The target is an AlpA family transcriptional regulator from Cardiobacterium hominis.

Target sequence: MIRNISRKEFAARAGLSLRTFDQMIANGQVPTGRKIGSRRFWLEPVVDAWIIRAAGHPYPAPELPEALQAELDDALKNLREAPRDNQPMPA

Starting antibody Fv, numbered sequentially along each chain: VH: EVQLQQPGPVLVKPGASVRMSCKASGYTFTDYYMNWVKQSHGKSLEWIGIIRPKGGITKYNQKFKGKATLTVDTSSSTAYMELNSLTSEDSAVYYCTRDLIKGIAYYGLDYWGQGTSVTVSS VL: DVVLTQTPLSLPVNIGDQASISCKSTKSLLNIFGQNYLDWYLQKPGQSPQLLIYLASNRASGVPDRFSGSGSGTDFTLKISRVEAEDLGVYYCFQNLGDVTFGSGTKLEIK

Modelled complex:
Amino acid sequence: MIRNISRKEFAARAGLSLRTFDQMIANGQVPTGRKIGSRRFWLEPVVDAWIIRAAGHPYPAPELPEALQAELDDALKNLREAPRDNQPMPA
Amino acid sequence: EVQLQQPGPVLVKPGASVRMSCKASGYTFTDYYMNWVKQSHGKSLEWIGIIRPKGGITKYNQKFKGKATLTVDTSSSTAYMELNSLTSEDSAVYYCTRDLIKGIAYYGLDYWGQGTSVTVSS
Amino acid sequence: DVVLTQTPLSLPVNIGDQASISCKSTKSLLNIFGQNYLDWYLQKPGQSPQLLIYLASNRASGVPDRFSGSGSGTDFTLKISRVEAEDLGVYYCFQNLGDVTFGSGTKLEIK
């Protein structure tokens, strides 16, 4: 069963403050997600894969469809290439 | 009390396979990754791979791809490792060890089993 | 592959001495969140490894404050302010940023 994950839940699962998470969204450091009405949601496998890969661990991550994997890879690239003074801090 | 229970020493013949268990108790099994580590006699430690209990998703050290297979049985809170096509180079102590699944947080490999000694002899 | 080089390989001490162990990495262990992914483990004779320090400087639960970790990037140090008999064994550094490797070990032993 694949769940849609809200912005608030994504930040909480990542262990990030909502303020930090919103800044990362603005910087393109989080996958785009999908809008449902006025709210943004992510598929749970995307959330899990981002959390795992953002830290750089060799942990096993869910395999994603090619388009979602590309979206994830772009977000991770932006995160890894951010200037040192603008890098996010864990909550 | 957290425990990772591993079987005692095993003696096996070259070319055979061995499957060893790591039975977890005292914590929620699905909250932790399970890692496997090899220690050859008088040598350093080598990481074999890791399994996420929910979904059984694995990642292996390249050196051990094709040699080791990691599985879990969540109903019994038990992780398994199978080593195939055994040679004398597989003689070692094999540990299971856990680390917490909690977002981007990391707290180390905080609990280790006592190890299973595998001896491969002709 | 990330190689962790420990020095010394053998460290003879008297009880009560200060001990210092170095771990050097061929790649930076600093992740994008500013955390250094370097742990220290002690393997006492006949026992499995036990966690001492995670993320370079954080003591694990139950680890005495005579153990301290420091360093960043590629150079890390474990210090024991006053060695006790229970501290004897082999110390390993460990990293899991990207791939996963252990250092070669440092044996802390009585002089």
């Amino acid at each position: 069963m694949i769940r849609n994950i809200s912005r608030k839940e994504f930040a909480a699962r990542a262990g990030l403050s909502l303020r930090t998470f919103d800044q990362m969204i603005a910087n393109g450091q989080v996958p785009t997600g999908r809008k449902i009405g006025s709210r943004r949601f992510w598929l749970e496998p995307v959330v899990d894969a981002w959390i795992i890969r953002a830290a750089g661990h060799p942990y096993p991550a869910p395999e994603l469809p090619e388009a979602l994997q590309a979206e994830l890879d772009d977000a991770l690239k932006n995160l890894r290439e951010a200037p040192r003074d603008n890098q996010p801090m864990p909550a | 009390e957290v425990q990772l229970q591993q079987p005692g020493p095993v003696l096996v013949k070259p070319g055979a396979s061995v499957r060893m268990s790591c039975k977890a108790s005292g914590y929620t099994f699905t909250d932790y990754y399970m890692n496997w580590v090899k220690q050859s006699h008088g040598k350093s430690l080598e990481w074999i791979g890791i399994i996420r209990p929910k979904g059984g998703i694995t990642k292996y050290n390249q050196k051990f791809k094709g040699k080791a297979t990691l599985t879990v049985d969540t109903s019994s809170s038990t992780a398994y490792m199978e080593l195939n096509s055994l040679t004398s180079e597989d003689s070692a102590v094999y540990y299971c060890t856990r680390d917490l699944i909690k977002g981007i947080a990391y707290y180390g490999l905080d609990y280790w089993g006592q190890g299973t000694s595998v001896t491969v002899s002709s | 592959d990330v190689v962790l080089t420990q020095t010394p390989l053998s460290l003879p001490v008297n009880i009560g001495d200060q001990a210092s162990i170095s771990c050097k990495s061929t790649k930076s262990l600093l992740n994008i969140f500013g955390q250094n992914y370097l742990d220290w483990y002690l393997q006492k004779p006949g026992q499995s490894p036990q966690l001492l320090i995670y993320l370079a400087s954080n003591r694990a639960s139950g680890v005495p404050d005579r153990f301290s970790g420091s360093g960043s990037g590629t150079d890390f140090t474990l210090k024991i302010s006053r060695v006790e008999a229970e501290d004897l064994g082999v110390y390993y550094c460990f990293q899991n940023l990207g791939d996963v490797t252990f250092g070669s070990g440092t044996k802390l032993e009585i002089k």

All structures and binding outcomes here are computed predictions, and none has been measured experimentally.

## Candidate 1

The mutations are H:I50V/L:I32S, where H: marks the heavy chain, L: the light chain, and target residues have no prefix. H:I50, in CDR-H2, rests against Y59 and P60, while L:I32, in CDR-L1, contacts A54 and L79.

Predicted affinity is much higher, and this becomes the parent sequence. The valine keeps P60 and the serine keeps L79. Meanwhile, L:F33 gains M24 and L79, and H:I104 reaches L16. Trimming bulk may let these hydrophobic side chains settle closer, though neither mutation can be credited alone.

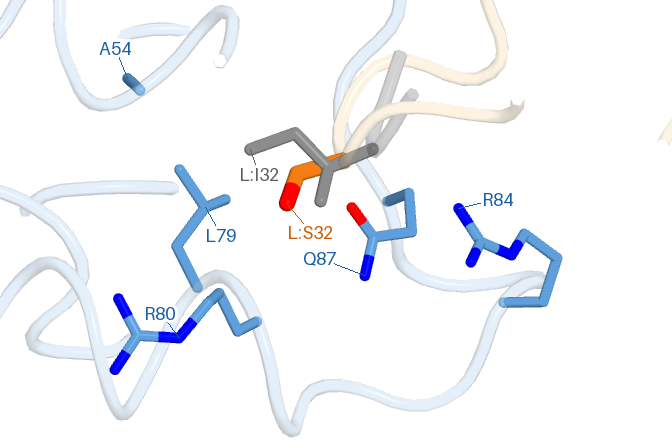
L:I32S, with the old side chain gray, the new one orange, and target residues including A54 and L79 blue. Dashes in these pictures mark polar contacts in a single prediction; some don't hold up in repeat predictions, and the text doesn't count them.

## Candidate 2

H:G103H/L:L97K/L:D99W alters both third CDRs. H:G103 grazes R13, A14 and I51, L:L97 lies against G56, and L:D99 only brushes P58.

The candidate ranks far lower, so the parent sequence stays. No reliable complex is predicted, leaving no contacts to explain the result. One possibility is that histidine cannot fit where glycine sits.

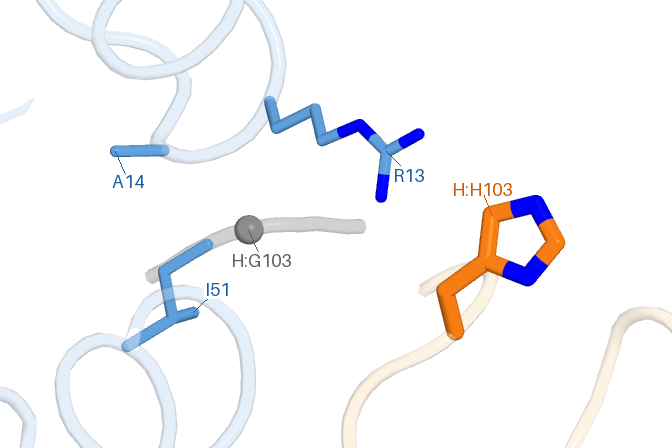
H:G103H overlaid on the parent's pose, near target R13, A14 and I51.

## Candidate 3

In H:G103I/H:I104Y/L:F33T, the same glycine changes along with two hydrophobic residues. H:I104 makes a backbone hydrogen bond with A14 and touches L16 and P90. L:F33 sits among M24, A54, A55, L79, P88 and P90.

Predicted affinity is much lower, and the mutations are dropped. The binder cannot be placed with confidence. Threonine probably covers too little of the phenylalanine's nonpolar patch, but the CDR-H3 changes may matter as much.

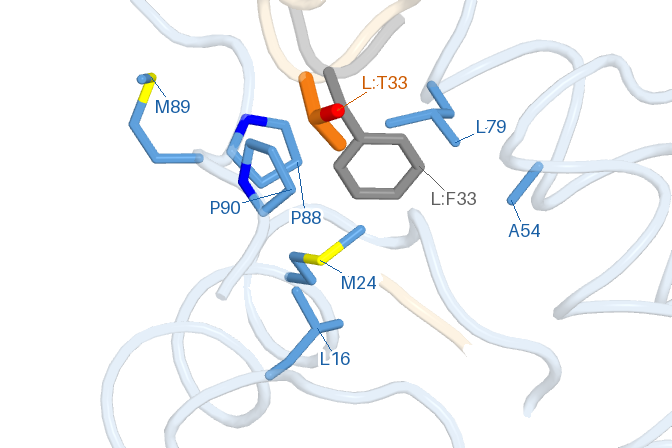
L:F33T overlaid on the parent's pose, near target M24, A54, L79 and P88.

## Candidate 4

Next comes H:I104V/H:Y106L/L:F33Y/L:L97R. In the parent, H:I104 bonds to A14, H:Y106 leans on H57, L:F33 covers the patch around A54 and L79, and L:L97 meets G56.

This set ranks far below the parent and is discarded. Its binding geometry is too uncertain to show which mutation is responsible.

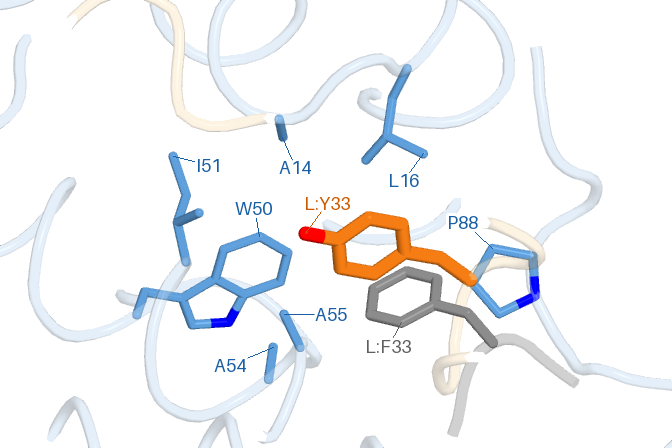
L:F33Y with target L16, W50, A54 and A55.

## Candidate 5

H:I57L/H:A105V/H:Y106K/L:V100M spans three loops. H:I57 in CDR-H2 touches P60, and L:V100 in CDR-L3 touches P58. In CDR-H3, H:Y106 contacts H57, while H:A105 has no consistent partner.

Predicted affinity is higher, making this the new parent sequence. Leucine and methionine keep their proline contacts, H:V105 skims H57, and H:K106 lies along P58 and Y59. Elsewhere, H:V50 reaches Y59, H:R52 forms a salt bridge with D48, and the H:G103 backbone hydrogen-bonds to H57. Exchanging a rigid ring for a flexible lysine may help CDR-H3 settle around H57, although that change is not isolated.

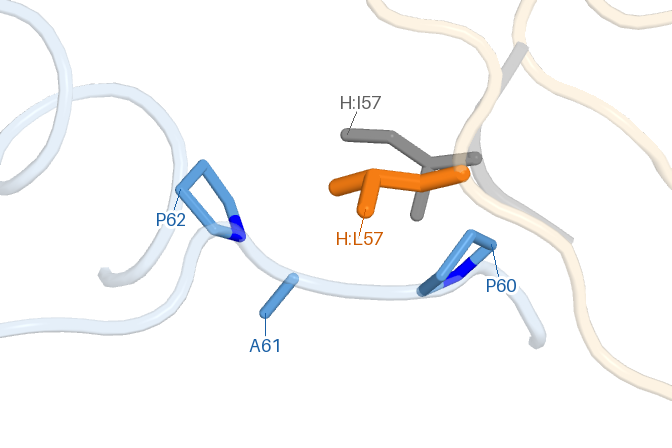
H:I57L beside target P60, A61 and P62.

## Candidate 6

H:R52K/H:G103T replaces the CDR-H2 arginine paired with D48 and the glycine whose backbone bonds to H57.

The pair ranks much lower and is not kept. Both interactions survive, but L:N31 loses its hydrogen bond and packing with A55, and H:K106 leaves P58. Branched threonine may shift the loop enough to disturb other contacts, despite gains at P58 by H:K59 and at P60 by H:Y33.

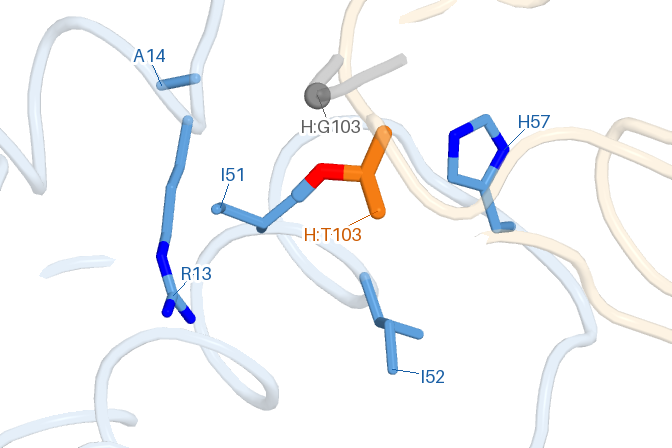
H:G103T near target R13, A14, I51 and H57.

## Candidate 7

The mutations are H:R52V/L:Y37L/L:N96S. H:R52 holds the D48 salt bridge. L:Y37, in CDR-L1, lies against H57 and hydrogen-bonds to both it and the A55 backbone. L:N96, in CDR-L3, lightly touches G56 and P58.

The candidate ranks higher and becomes the parent sequence. H:V52 now meets P60, L:S96 meets P58, and L:L37 only grazes A55 and G56. Y59 gains a hydrogen bond from H:N35 and a contact with L:M100. A closer fit around P58, Y59 and P60 seems to outweigh the lost polar bonds, which can be worth little when water competes for them.

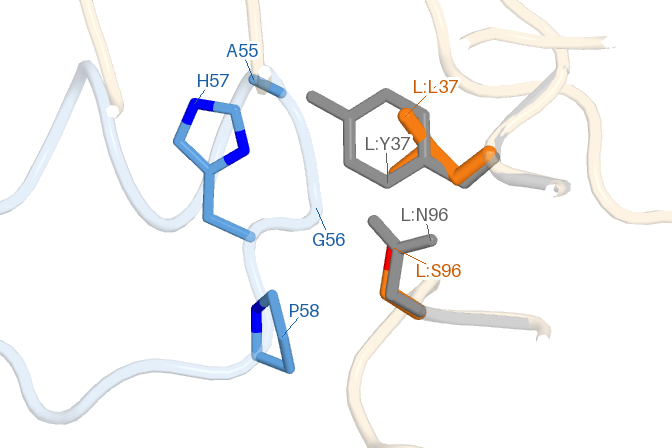
L:Y37L/L:N96S beside target A55, G56, H57 and P58.

## Candidate 8

H:D99K/L:S32A changes the CDR-H3 aspartate that touches and hydrogen-bonds to Y59, together with the serine on L79.

Predicted affinity is far lower, and the parent stands. Alanine keeps L79, whereas lysine touches Y59 without the hydrogen bond. H:I101 loses H57 and Y59, and H:G103 loses its bond to H57. The charge reversal is the likelier cause, since a lysine side chain cannot accept a hydrogen bond from tyrosine.

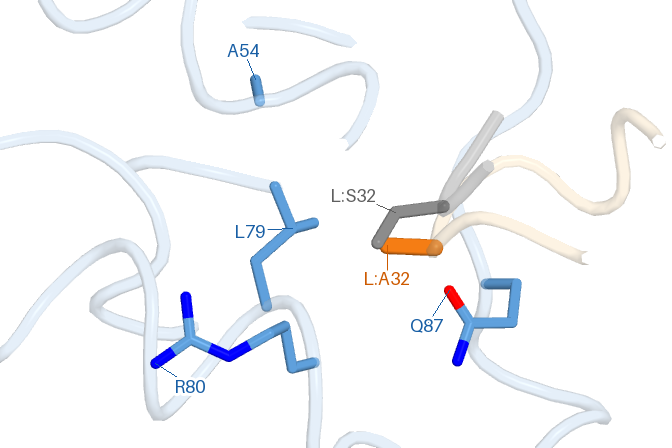
L:S32A near target A54, L79, R80 and Q87.

## Candidate 9

Consider H:V50I/H:L57S/H:G103Q/L:S96L. H:V50, H:L57 and L:S96 contact Y59, P60 and P58 respectively, and the H:G103 backbone bonds to both R13 and H57.

It ranks much lower and is set aside. Isoleucine adds P60, serine keeps P60, and L:L96 switches to H57. Glutamine, however, makes neither of the glycine's bonds, and the neighboring bond from H:I104 to A14 also disappears. A side chain at H:103 plausibly keeps this backbone from seating properly.

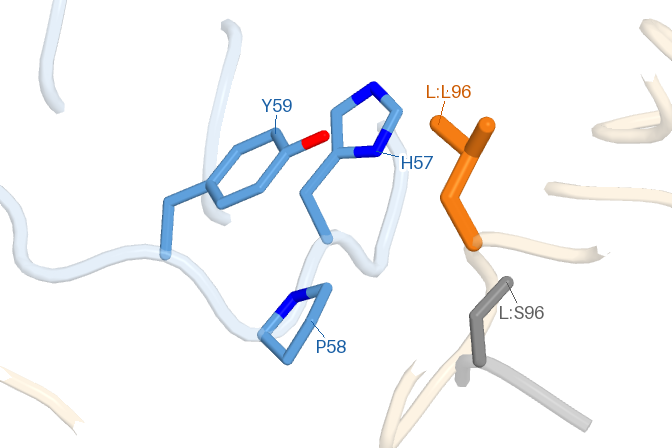
L:S96L beside target H57, P58 and Y59.

## Candidate 10

H:V50I/H:D99N/L:G98Y alters two partners of Y59 and a CDR-L3 glycine that bonds backbone to backbone with G56.

Predicted affinity falls far below the parent's, so nothing carries forward. Isoleucine again adds P60, but asparagine scarcely reaches Y59 and tyrosine finds no lasting contact. The bond from H:N35 to Y59 goes too. The site may need the carboxylate's strong hydrogen bonding, the glycine's backbone freedom, or both.

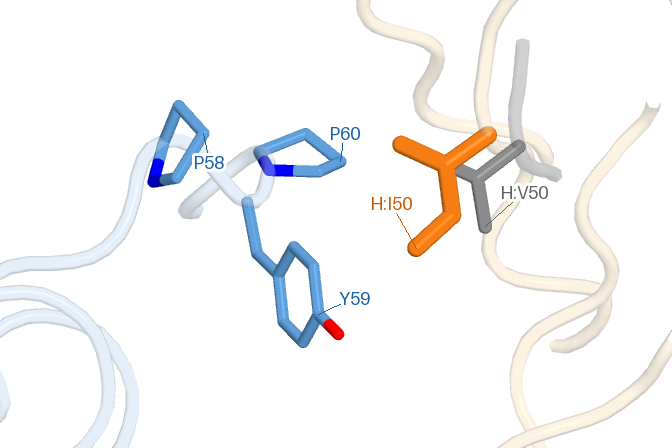
H:V50I beside target P58, Y59 and P60.

## Candidate 11

L:F33Y/L:G98S introduces a hydroxyl at each of two positions. In this parent, L:F33 nestles among L16, M24, W50, A54, A55, L79 and P88, and L:G98 bonds to G56.

The candidate ranks far lower and is dropped. Tyrosine retains only A54, L79 and P88, serine loses the G56 bond, and H:I101 comes away from H57 and Y59. Burying a hydroxyl in a nonpolar pocket is probably costly, though losing the glycine could also explain the fall.

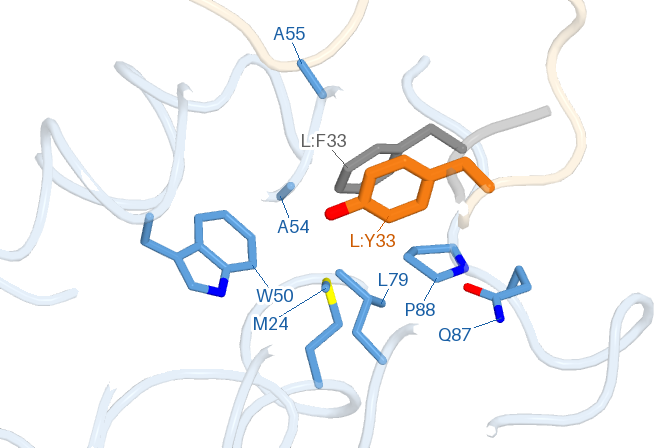
L:F33Y among target M24, W50, A54, L79 and P88.

## Candidate 12

H:V50P/L:L37I/L:S96R/L:D99T replaces the valine on Y59 and the serine on P58. The other two residues make only glancing contacts, L:L37 with A55 and G56, and L:D99 with P58.

With much lower predicted affinity, it does not replace the parent. Proline and arginine keep the old partners, threonine still brushes P58, and isoleucine has no stable contact. These local changes explain little. H:I101 loses H57 and Y59 and H:K106 loses P58, suggesting an indirect disturbance of CDR-H3.

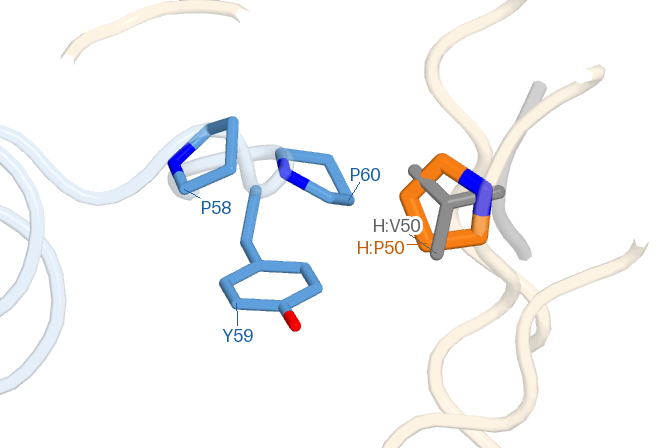
H:V50P next to target P58, Y59 and P60.

## Candidate 13

H:G103N/L:L97R changes the glycine bonded to R13 and H57 and the leucine resting on G56.

Predicted affinity is much lower, and the parent is retained. Arginine hydrogen-bonds to the G56 backbone. Asparagine touches A14 and G15 but lacks the glycine's bonds, and H:I104 loses its A14 bond and A55 contact. As in candidate 9, the new contacts apparently cannot make up for unseating the CDR-H3 backbone.

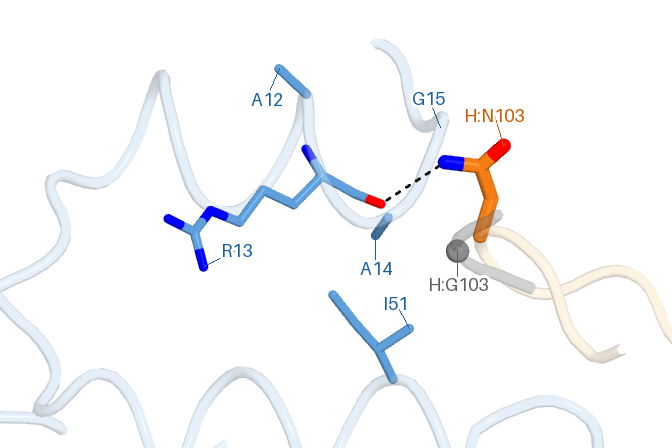
H:G103N near target R13, A14, G15 and I51.

## Candidate 14

Here the mutations are H:K106T/H:L109F/L:F33Y/L:L37I. In CDR-H3, H:K106 lies along P58 and Y59, and H:L109 just reaches Y59. L:F33 fills its pocket, while L:L37 skims A55 and G56.

This combination ranks far lower and is discarded. Threonine moves to H57, and H:F109 and L:I37 remain marginal. Tyrosine bonds to the A54 backbone but loses L16, M24, W50 and A55, just as in candidate 11. The repetition supports the inference that the pocket disfavors a hydroxyl.

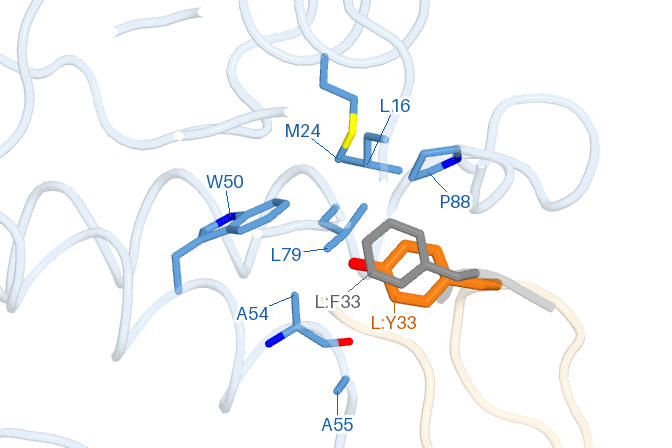
L:F33Y with target L16, M24, W50, A54 and L79.

## Candidate 15

H:Y33W/H:V105Y/L:N31W/L:S32V enlarges four side chains. H:Y33, in CDR-H1, contacts Y59, and H:V105 grazes H57. In CDR-L1, L:N31 bonds to the A55 backbone and L:S32 touches L79.

Predicted affinity is far lower, leaving the parent unchanged. Each new residue finds additional partners: I52 for H:W33, P90 and A91 for H:Y105, A54, G56 and R80 for L:W31, and R80 for L:V32. Yet the A55 bond is lost, as are those from H:N35 to Y59 and H:G103 to H57. The added bulk may pry the central interface out of position.

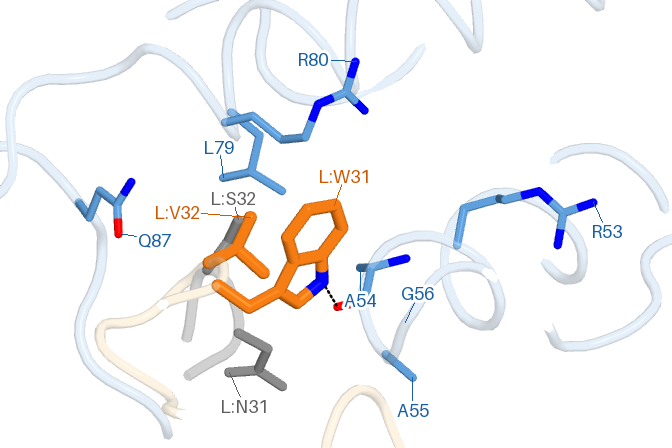
L:N31W/L:S32V near target A54, A55, G56, L79 and R80.

## Candidate 16

H:I101E/L:F33L/L:L97H replaces the CDR-H3 isoleucine against H57 and Y59, the pocket phenylalanine, and the leucine on G56.

The candidate ranks much lower and is not adopted. Glutamate makes no persistent contact, L:L33 reaches only W50, A54 and A55, and histidine hardly meets G56. CDR-H3 gains contacts at R13 and A14 but loses its backbone bond to H57. A charge at a packing position and an underfilled pocket probably both contribute.

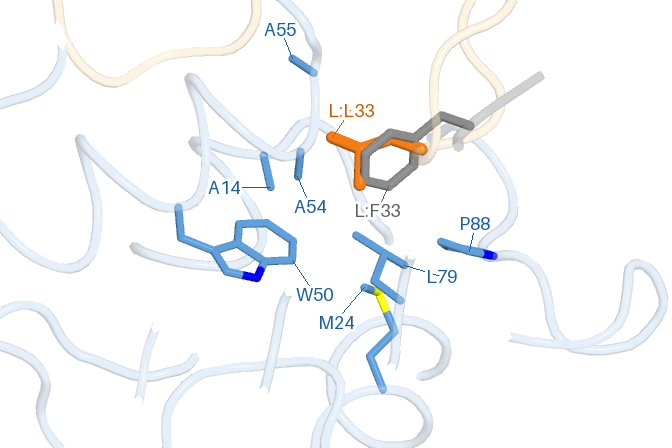
L:F33L among target M24, W50, A54, A55 and L79.

## What the predictions favor

The best design is candidate 7, with far higher predicted affinity than the start. It carries H:I50V/H:R52V/H:I57L/H:A105V/H:Y106K and L:I32S/L:Y37L/L:N96S/L:V100M.

Final sequence: VH: EVQLQQPGPVLVKPGASVRMSCKASGYTFTDYYMNWVKQSHGKSLEWIGVIVPKGGLTKYNQKFKGKATLTVDTSSSTAYMELNSLTSEDSAVYYCTRDLIKGIVKYGLDYWGQGTSVTVSS VL: DVVLTQTPLSLPVNIGDQASISCKSTKSLLNSFGQNLLDWYLQKPGQSPQLLIYLASNRASGVPDRFSGSGSGTDFTLKISRVEAEDLGVYYCFQSLGDMTFGSGTKLEIK

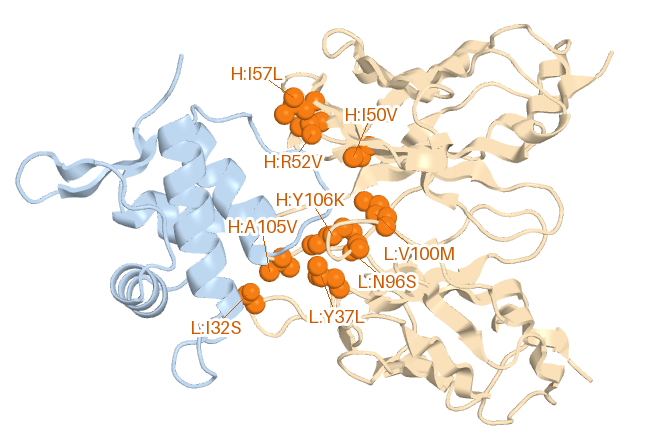
The final complex, with the target pale blue, the binder pale orange, and side chains that differ from the start as orange spheres.

Because every candidate combines mutations, preferences at single positions are inferences. The predictions favor a close fit around the target loop from G56 to P60. Y59 takes hydrogen bonds from H:D99 and H:N35, surrounded by the H:Y33 ring and nonpolar H:V50, H:I101 and L:M100. The flanking prolines suit aliphatic H:V52 and H:L57, small L:S96, and the long chains of H:K59 and H:K106.

The pocket lined by L16, M24, W50 and L79 is best served by phenylalanine at L:33, with a small neighbor at L:32 and L:N31 bonding to A55. Glycine is favored at H:103 and L:98, where the binder's backbone bonds to R13, H57 and G56, and H:I104 adds a backbone bond to A14.

The predictions argue against side chains at those glycines, a polar or smaller residue at L:33, removing the H:D99 carboxylate, placing a charge at H:101, and adding bulk that gains outer contacts at the expense of central hydrogen bonds.